# Editing a minibinder against a Sphingobium HTH protein

The target is an HTH cro/C1-type domain-containing protein from Sphingobium.

Target sequence: MTMLNNRDEGLSLTQTIANQTASGCKKMGLSLAQLALASAIDVERLHSIMDGKAKEITLREIAGLALGLGISPSVLLGDS

Starting minibinder: MRRKRSSSSRLKKILAAIVAIIVGIEIARAALGGGAAAALIKKLKKMYEEAKKELEEYKKENGDEISELAMRYIEDAEEIIQ

Backbone model:
């Protein structure tokens, strides 16, 4: 069964954050543990975020990721 | 008349602005002292109120599922900014 995700504004945002976080880690050479420290987000939560499975990603988490990755919130959210 | 707006892009723009404001407030609290921090935070709170109005408008235009997401983000922002 293939599902079309036409109602994916929240899910699209979740996937965008996952993609940008993974890309940022690769670019900066950060381990998950290093990002956890830089973002003030637990490693387990970061794992969920990067897998695109995190539910209810908070603005505090988004701000922490932006700071930890050294990218703008616009880049993190896919709104360059 | 071709008023095509991507609601996903508008949501992302509003949220990016709110996150940038939150980052600014956190930096001001951590790195600045006294009157400089207070003045900057006051300005950032004003910018937040404008962004919140934009998010409320987005909520009205886009239905229940998006409204729930927007309300959760507003609640998060209020706690951080308070």
């Amino acid at each position: 069964m293939t599902m079309l995700n036409n109602r994916d504004e929240g899910l699209s945002l979740t996937q965008t954050i996952a993609n940008q976080t993974a890309s940022g880690c690769k670019k900066m050479g950060l381990s998950l543990a290093q990002l956890a420290l830089a973002s003030a987000i637990d490693v387990e939560r970061l794992h969920s975020i990067m897998d695109g499975k995190a539910k209810e990603i908070t603005l505090r988490e988004i701000a922490g990721l932006a700071l930890g990755l050294g990218i703008s919130p616009s880049v993190l959210l896919g709104d360059s | 008349m071709r008023r095509k707006r991507s609601s996903s892009s508008r949501l992302k723009k509003i949220l990016a602005a709110i996150v940038a404001i939150i980052v600014g407030i956190e930096i001001a609290r951590a790195a600045l002292g006294g009157g400089a921090a207070a003045a900057l935070i006051k300005k950032l709170k004003k910018m937040y109120e404008e962004a919140k109005k934009e998010l409320e408008e987005y909520k009205k235009e886009n239905g229940d599922e998006i409204s729930e997401l927007a309300m959760r983000y507003i609640e998060d922002a209020e706690e951080i900014i308070q």

Every structure and outcome here comes from a computer prediction, with nothing measured in the lab.

## Helix 1 and its surroundings

We begin with p.Leu15Trp, which is predicted to diminish binding relative to the starting design, our first incumbent. Leu15, in the binder's first helix, only grazes target Leu13 and Leu77. With tryptophan there, the complex has no reliable pose, so we cannot inspect new contacts. The large ring may simply lack room.

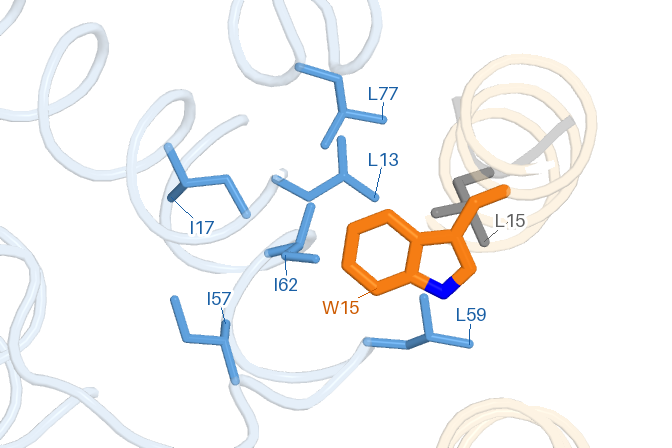
Binder edit p.Leu15Trp near target Leu13, Leu59 and Leu77, with the old side chain gray, the new one orange and target residues blue. Throughout, dashed lines are the polar contacts of just the one model drawn; only those that persist from model to model count as bonds in the text.

Step 2 combines p.Lys13Tyr with p.Asp76Asn and comes out behind in the prediction. In the incumbent, binder Lys13 rests against target Asp79, while Asp76, in helix 3, lies on target Thr58 and Leu59. Both edits remove a charge from the interface, but the variant's placement is uncertain and we cannot say which loss matters.

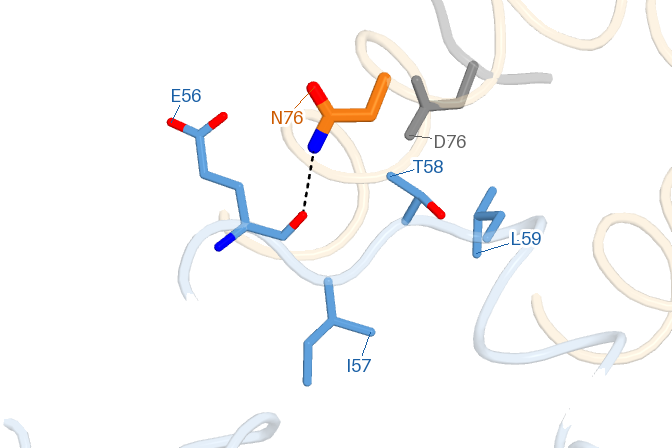
Binder edit p.Asp76Asn beside target Glu56, Ile57, Thr58 and Leu59.

Step 3, p.Glu65Trp, underperforms in silico. Glu65 sits in a binder loop and has no lasting contact with the target, and the tryptophan variant cannot be placed with confidence. The contacts offer no explanation.

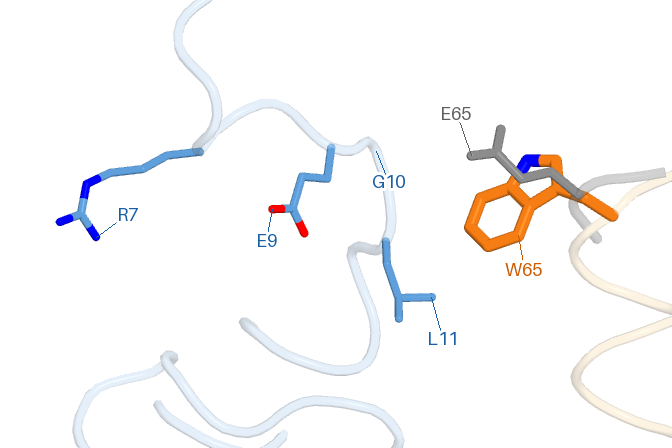
Binder edit p.Glu65Trp with target Arg7, Glu9, Gly10 and Leu11.

Next come p.Lys12Leu and p.Val19Ile, together predicted to diminish binding. Both are in helix 1, where Lys12 touches target Leu13 and Asp79, and Val19 nestles among target Ile62, Ala63 and Pro73. Isoleucine's extra carbon might crowd that site, though with two edits and no dependable pose, this is a guess.

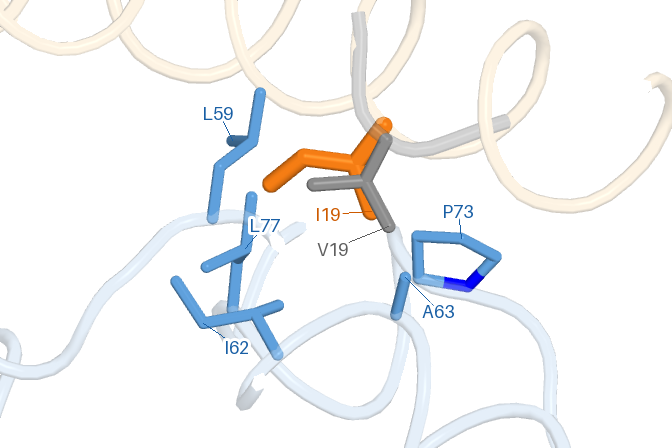
Binder edit p.Val19Ile among target Ile62, Ala63 and Pro73.

In step 5, p.Val23Ser and p.Glu65Met leave the design behind in the prediction. Binder Val23 covers target Ala63 and Leu67, a nonpolar patch that would offer a serine hydroxyl little, while Glu65 has no steady partner to lose. No clear pose emerges, and the two effects remain entangled.

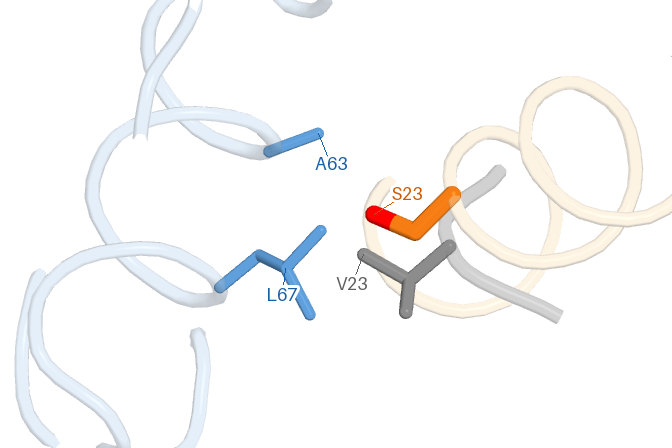
Binder edit p.Val23Ser opposite target Ala63 and Leu67.

Step 6 tries p.Ala16Phe, and it underperforms in silico. Binder Ala16 puts its methyl group against target Pro73 and Ser74. The phenylalanine variant finds no convincing position on the target, perhaps because the helix lies too close here to admit a ring.

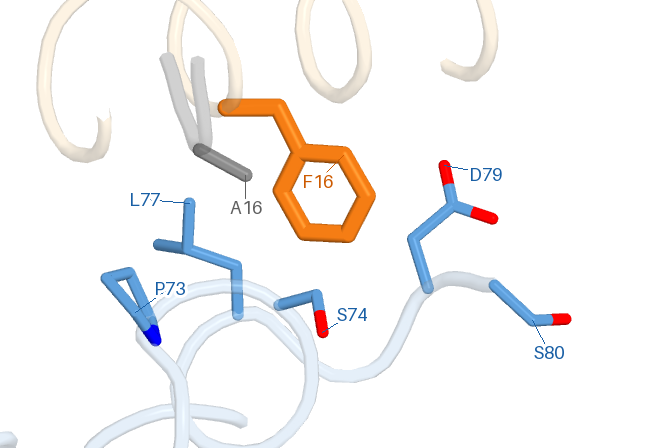
Binder edit p.Ala16Phe near target Pro73, Ser74 and Leu77.

With p.Leu15Met and p.Ala16Gln, step 7 is predicted to diminish binding. The light contact of binder Leu15 with target Leu13 and Leu77, and that of Ala16 with target Pro73 and Ser74, give way to an unresolved pose. Glutamine, like phenylalanine, is larger than alanine, so crowding would fit both results, although methionine could contribute. The starting design is still the incumbent.

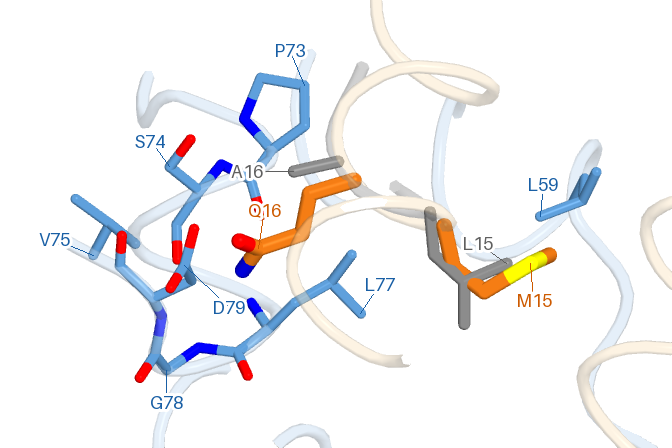
Binder edits p.Leu15Met and p.Ala16Gln, laid onto the earlier design's pose, near target Pro73, Ser74 and Leu77.

## Helix 3 and target residues 57 to 60

Step 8 is p.Asp76Glu, which comes out far ahead in the prediction and becomes the incumbent. Like the aspartate, binder Glu76 lies against target Thr58 and Leu59, but it also hydrogen-bonds to the backbone of Leu59 and Arg60. Those residues begin a target helix, where backbone NH groups lack their usual partners. One extra methylene apparently lets the carboxylate reach and cap them. Elsewhere, binder Leu11 picks up target Glu9.

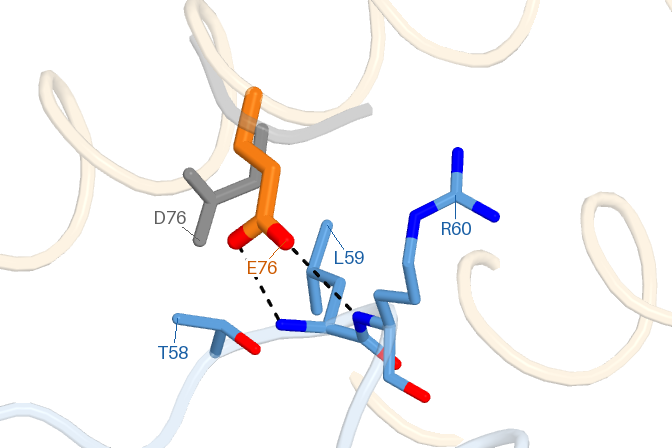
Binder edit p.Asp76Glu at target Thr58, Leu59 and Arg60.

One turn away, step 9 makes p.Tyr73Trp and underperforms the new incumbent in silico. Binder Tyr73 hydrogen-bonds to the backbone of target Ile57 and leans on Thr58 and Leu59. Tryptophan keeps that bond and Leu59, gives up Thr58, and reaches target Ile17, Ile62 and Leu77. Meanwhile, binder Ile27 gains target Leu67, but binder Val19 and Ile66 lose target Ala63 and Glu9, respectively. The bigger ring may disturb how the rest of the binder sits. We keep tyrosine.

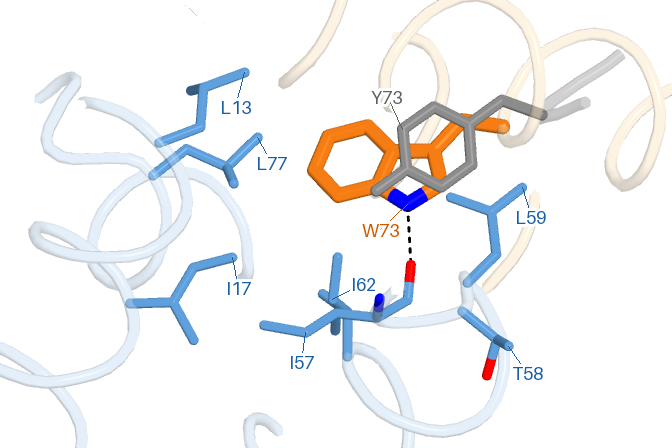
Binder edit p.Tyr73Trp among target Ile17, Ile57, Leu59, Ile62 and Leu77.

## Along helix 1 and across to position 73

Step 10 pairs p.Val23Ala with p.Glu26Leu and is predicted to boost binding, so both carry forward. In helix 1, Ala23 retains target Leu67 but lets go of Ala63, and Leu26 replaces a salt bridge to target Arg60 with packing against it. Binder Ile18 and Ile27 gain target Leu59 and Leu67, respectively, while binder Leu11, Lys12 and Arg72 lose their respective contacts with target Glu9, Leu13 and Glu56. The helix may settle better onto the nonpolar surface, though neither edit can claim the gain alone.

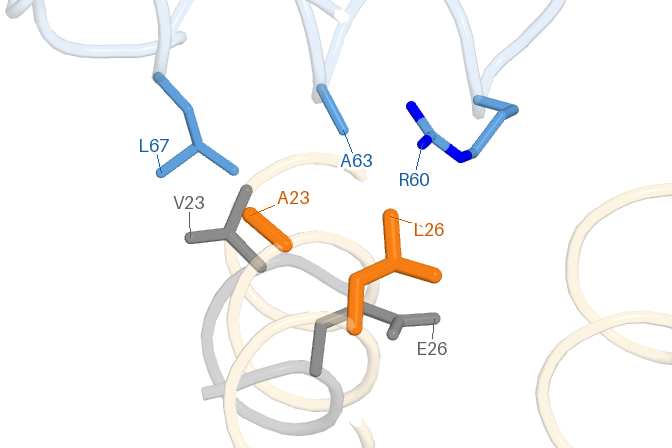
Binder edits p.Val23Ala and p.Glu26Leu facing target Arg60, Ala63 and Leu67.

In step 11, p.Lys13Gly and p.Tyr73Gln fall far behind in the prediction. Binder Lys13 touches target Asp79, and Tyr73 by now packs against target Thr58, Leu59 and Ile62 while bonding to the Ile57 backbone. The variant has no trustworthy pose. Glycine tends to loosen a helix and glutamine lacks the ring's broad surface, so either could be responsible.

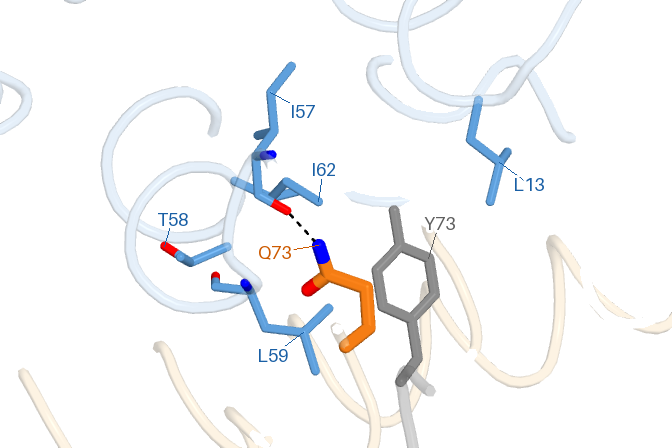
Binder edit p.Tyr73Gln beside target Ile57, Thr58, Leu59 and Ile62.

Step 12 takes p.Lys12Leu by itself, and it outperforms in silico, giving us a new incumbent. Binder Leu12 touches target Asp79 just as the lysine does, so the contacts do not explain the gain. Leucine might steady the helix or ease repulsion among nearby positive residues. The same edit loses in step 4, but there it has a partner and a different background.

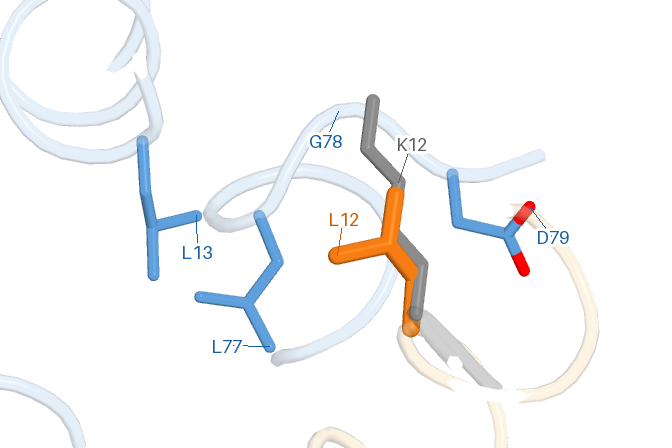
Binder edit p.Lys12Leu near target Leu13, Leu77 and Asp79.

For step 13, p.Leu26Ser with p.Tyr73Trp, the prediction is sharply diminished binding. Binder Ser26 no longer holds the contact that leucine makes with target Arg60. Trp73 keeps tyrosine's partners and adds target Ile17 and Leu77, and binder Leu69 meets target Glu56. Tryptophan has already lost alone, so we cannot assign this drop to the serine.

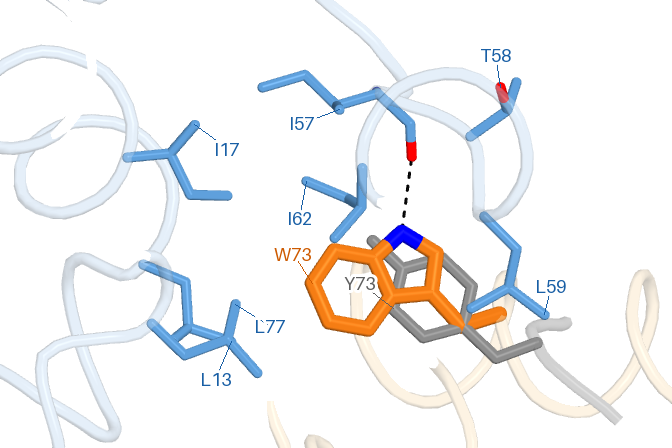
Binder edit p.Tyr73Trp with target Ile17, Ile57, Leu59, Ile62 and Leu77.

Step 14 brings p.Ile18Leu and p.Tyr48Met, and the pair comes out ahead in the prediction and joins the incumbent. Binder residue 18 lies on target Leu59 before and after, whereas residue 48, in helix 2, has no steady target contact in either form. The pose shifts, and binder Leu26 gains target Leu67. Binder Ser9 loses a hydrogen bond to target Asp79, Ala16 leaves target Ser74, and Tyr73 leaves target Ile62. Repacking within the binder may improve the fit, but the credit is shared.

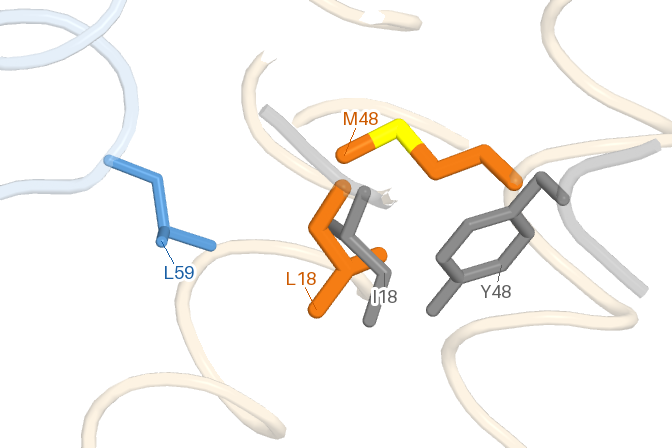
Binder edit p.Ile18Leu against target Leu59.

## Helix 3 and the rim of the interface

Step 15 joins p.Tyr73Trp to p.Glu75Lys and underperforms by a wide margin in silico. Binder Trp73 preserves the contacts with target Ile57, Thr58 and Leu59 and adds Ile62, while binder Ala16 regains target Ser74. Binder position 75, in helix 3, stays clear of the target with either charge. Nothing in these contacts accounts for the drop.

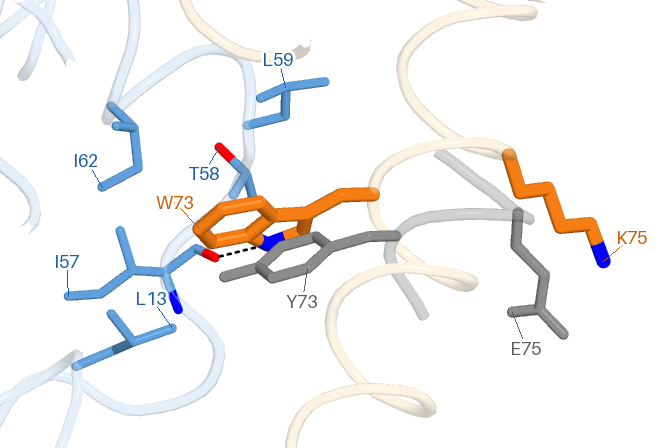
Binder edits p.Tyr73Trp and p.Glu75Lys, shown with target Ile57, Thr58, Leu59 and Ile62.

In step 16, p.Ser9Arg and p.Tyr73Trp are predicted to diminish binding greatly. Binder Ser9, early in helix 1, only brushes target Asp79, whereas arginine forms a salt bridge with it. Trp73 again adds target Ile62, and binder Ala16 again reaches target Ser74. As you can see, attractive contacts can appear in a design that fares poorly overall.

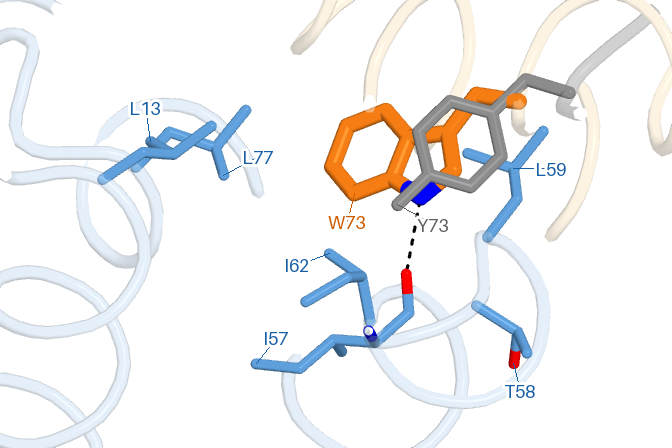
Binder edit p.Tyr73Trp near target Ile57, Leu59, Ile62 and Leu77.

Step 17 tests p.Ser9Arg alone and comes out about level in the prediction, leaving the incumbent in place. This time binder Arg9 merely skims target Asp79, much like serine, so the salt bridge is not dependable. Since arginine alone changes little, the previous drop probably comes from tryptophan or from the combination.

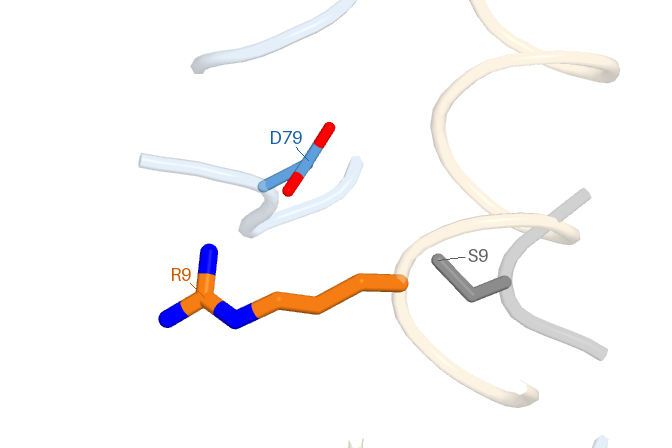
Binder edit p.Ser9Arg beside target Asp79.

With p.Ile66Leu and p.Tyr73Trp, step 18 lands far behind in the prediction. Binder loop residue 66 has no stable target contact before or after. The pose shifts, Trp73 adds target Ile62 to tyrosine's partners, and binder Ala16 touches target Ser74. The contacts leave the loss unexplained, but tryptophan is the common thread through these setbacks.

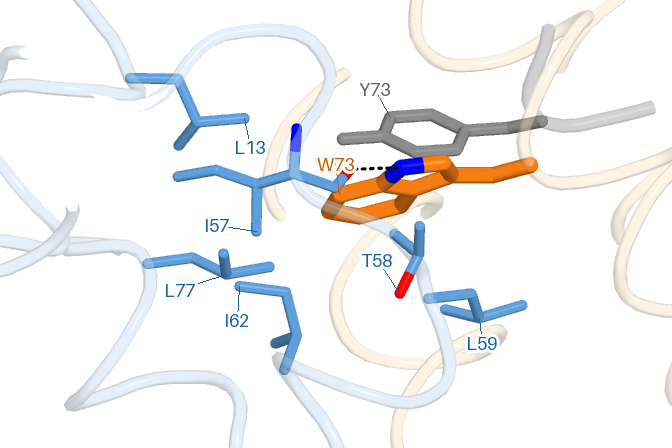
Binder edit p.Tyr73Trp among target Leu13, Ile57, Leu59 and Ile62.

Step 19, p.Ser9Arg plus p.Ala77Gly, underperforms in silico. Binder Arg9 loses even serine's faint touch on target Asp79, while Gly77 grazes target Leu59, where alanine has no steady contact. In the shifted pose, binder Tyr73 gains target Ile62 and Ile80 gains target Arg60. However, binder Lys13 loses its salt bridge to target Asp79, and Arg72 leaves target Glu56. With arginine neutral alone, suspicion falls on glycine, which may weaken helix 3 right beside Glu76.

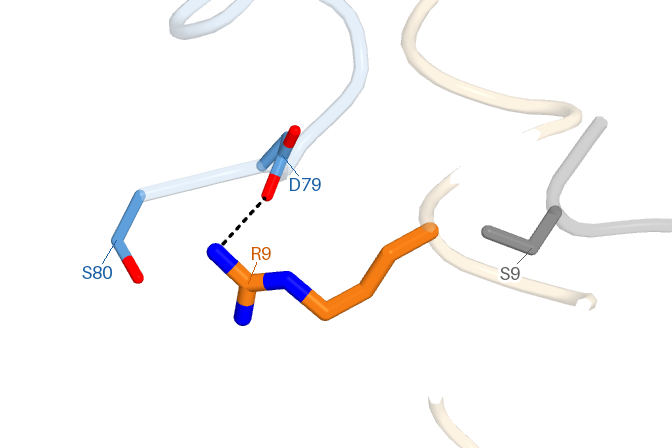
Binder edit p.Ser9Arg near target Asp79 and Ser80.

## The interface as a whole

The best design is the incumbent from step 14, carrying p.Lys12Leu, p.Ile18Leu, p.Val23Ala, p.Glu26Leu, p.Tyr48Met and p.Asp76Glu. It comes out far ahead of the start in the prediction, and its interface is modelled with confidence.

Final sequence: MRRKRSSSSRLLKILAALVAIIAGILIARAALGGGAAAALIKKLKKMMEEAKKELEEYKKENGDEISELAMRYIEEAEEIIQ

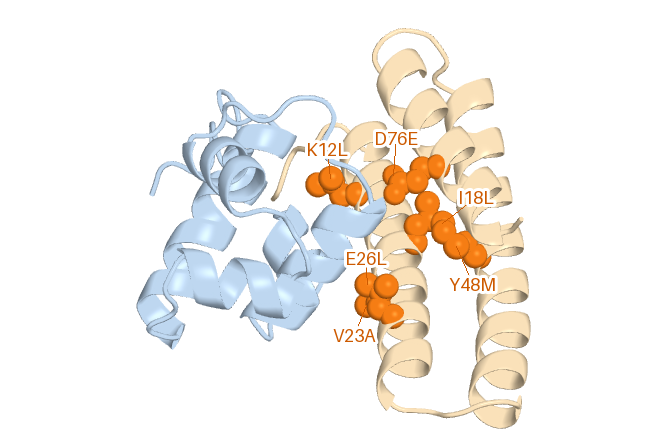
The final complex, with the target pale blue, the binder pale orange and side chains that differ from the start as orange spheres.

So what does this target want? From binder helix 3, the predictions favor glutamate at 76, long enough to reach the backbone of target Leu59 and Arg60. They also favor tyrosine at 73, bonding to the target's Ile57 backbone and packing on Thr58 and Leu59. Next door, binder Arg72 rests against target Glu56.

From helix 1, they favor a nonpolar face of small and medium side chains. Binder Ala16, Leu18, Val19 and Ile22 together cover target Leu59, Ile62, Ala63 and Pro73. Binder Ala23, Leu26 and Ile27 gather around target Leu67, with Leu26 also on Arg60. At target Asp79, binder Leu12 provides packing and Lys13 a salt bridge. Several of these residues arrive in pairs or are never varied alone, so their individual worth is less certain.

The predictions argue against tryptophan at binder positions 15, 65 and especially 73, and against enlarging Ala16. More tentatively, they disfavor glycine in the contacting helices and serine on the nonpolar face. Above all, they favor side chains that fit, since extra contacts from a larger residue do not by themselves improve predicted binding.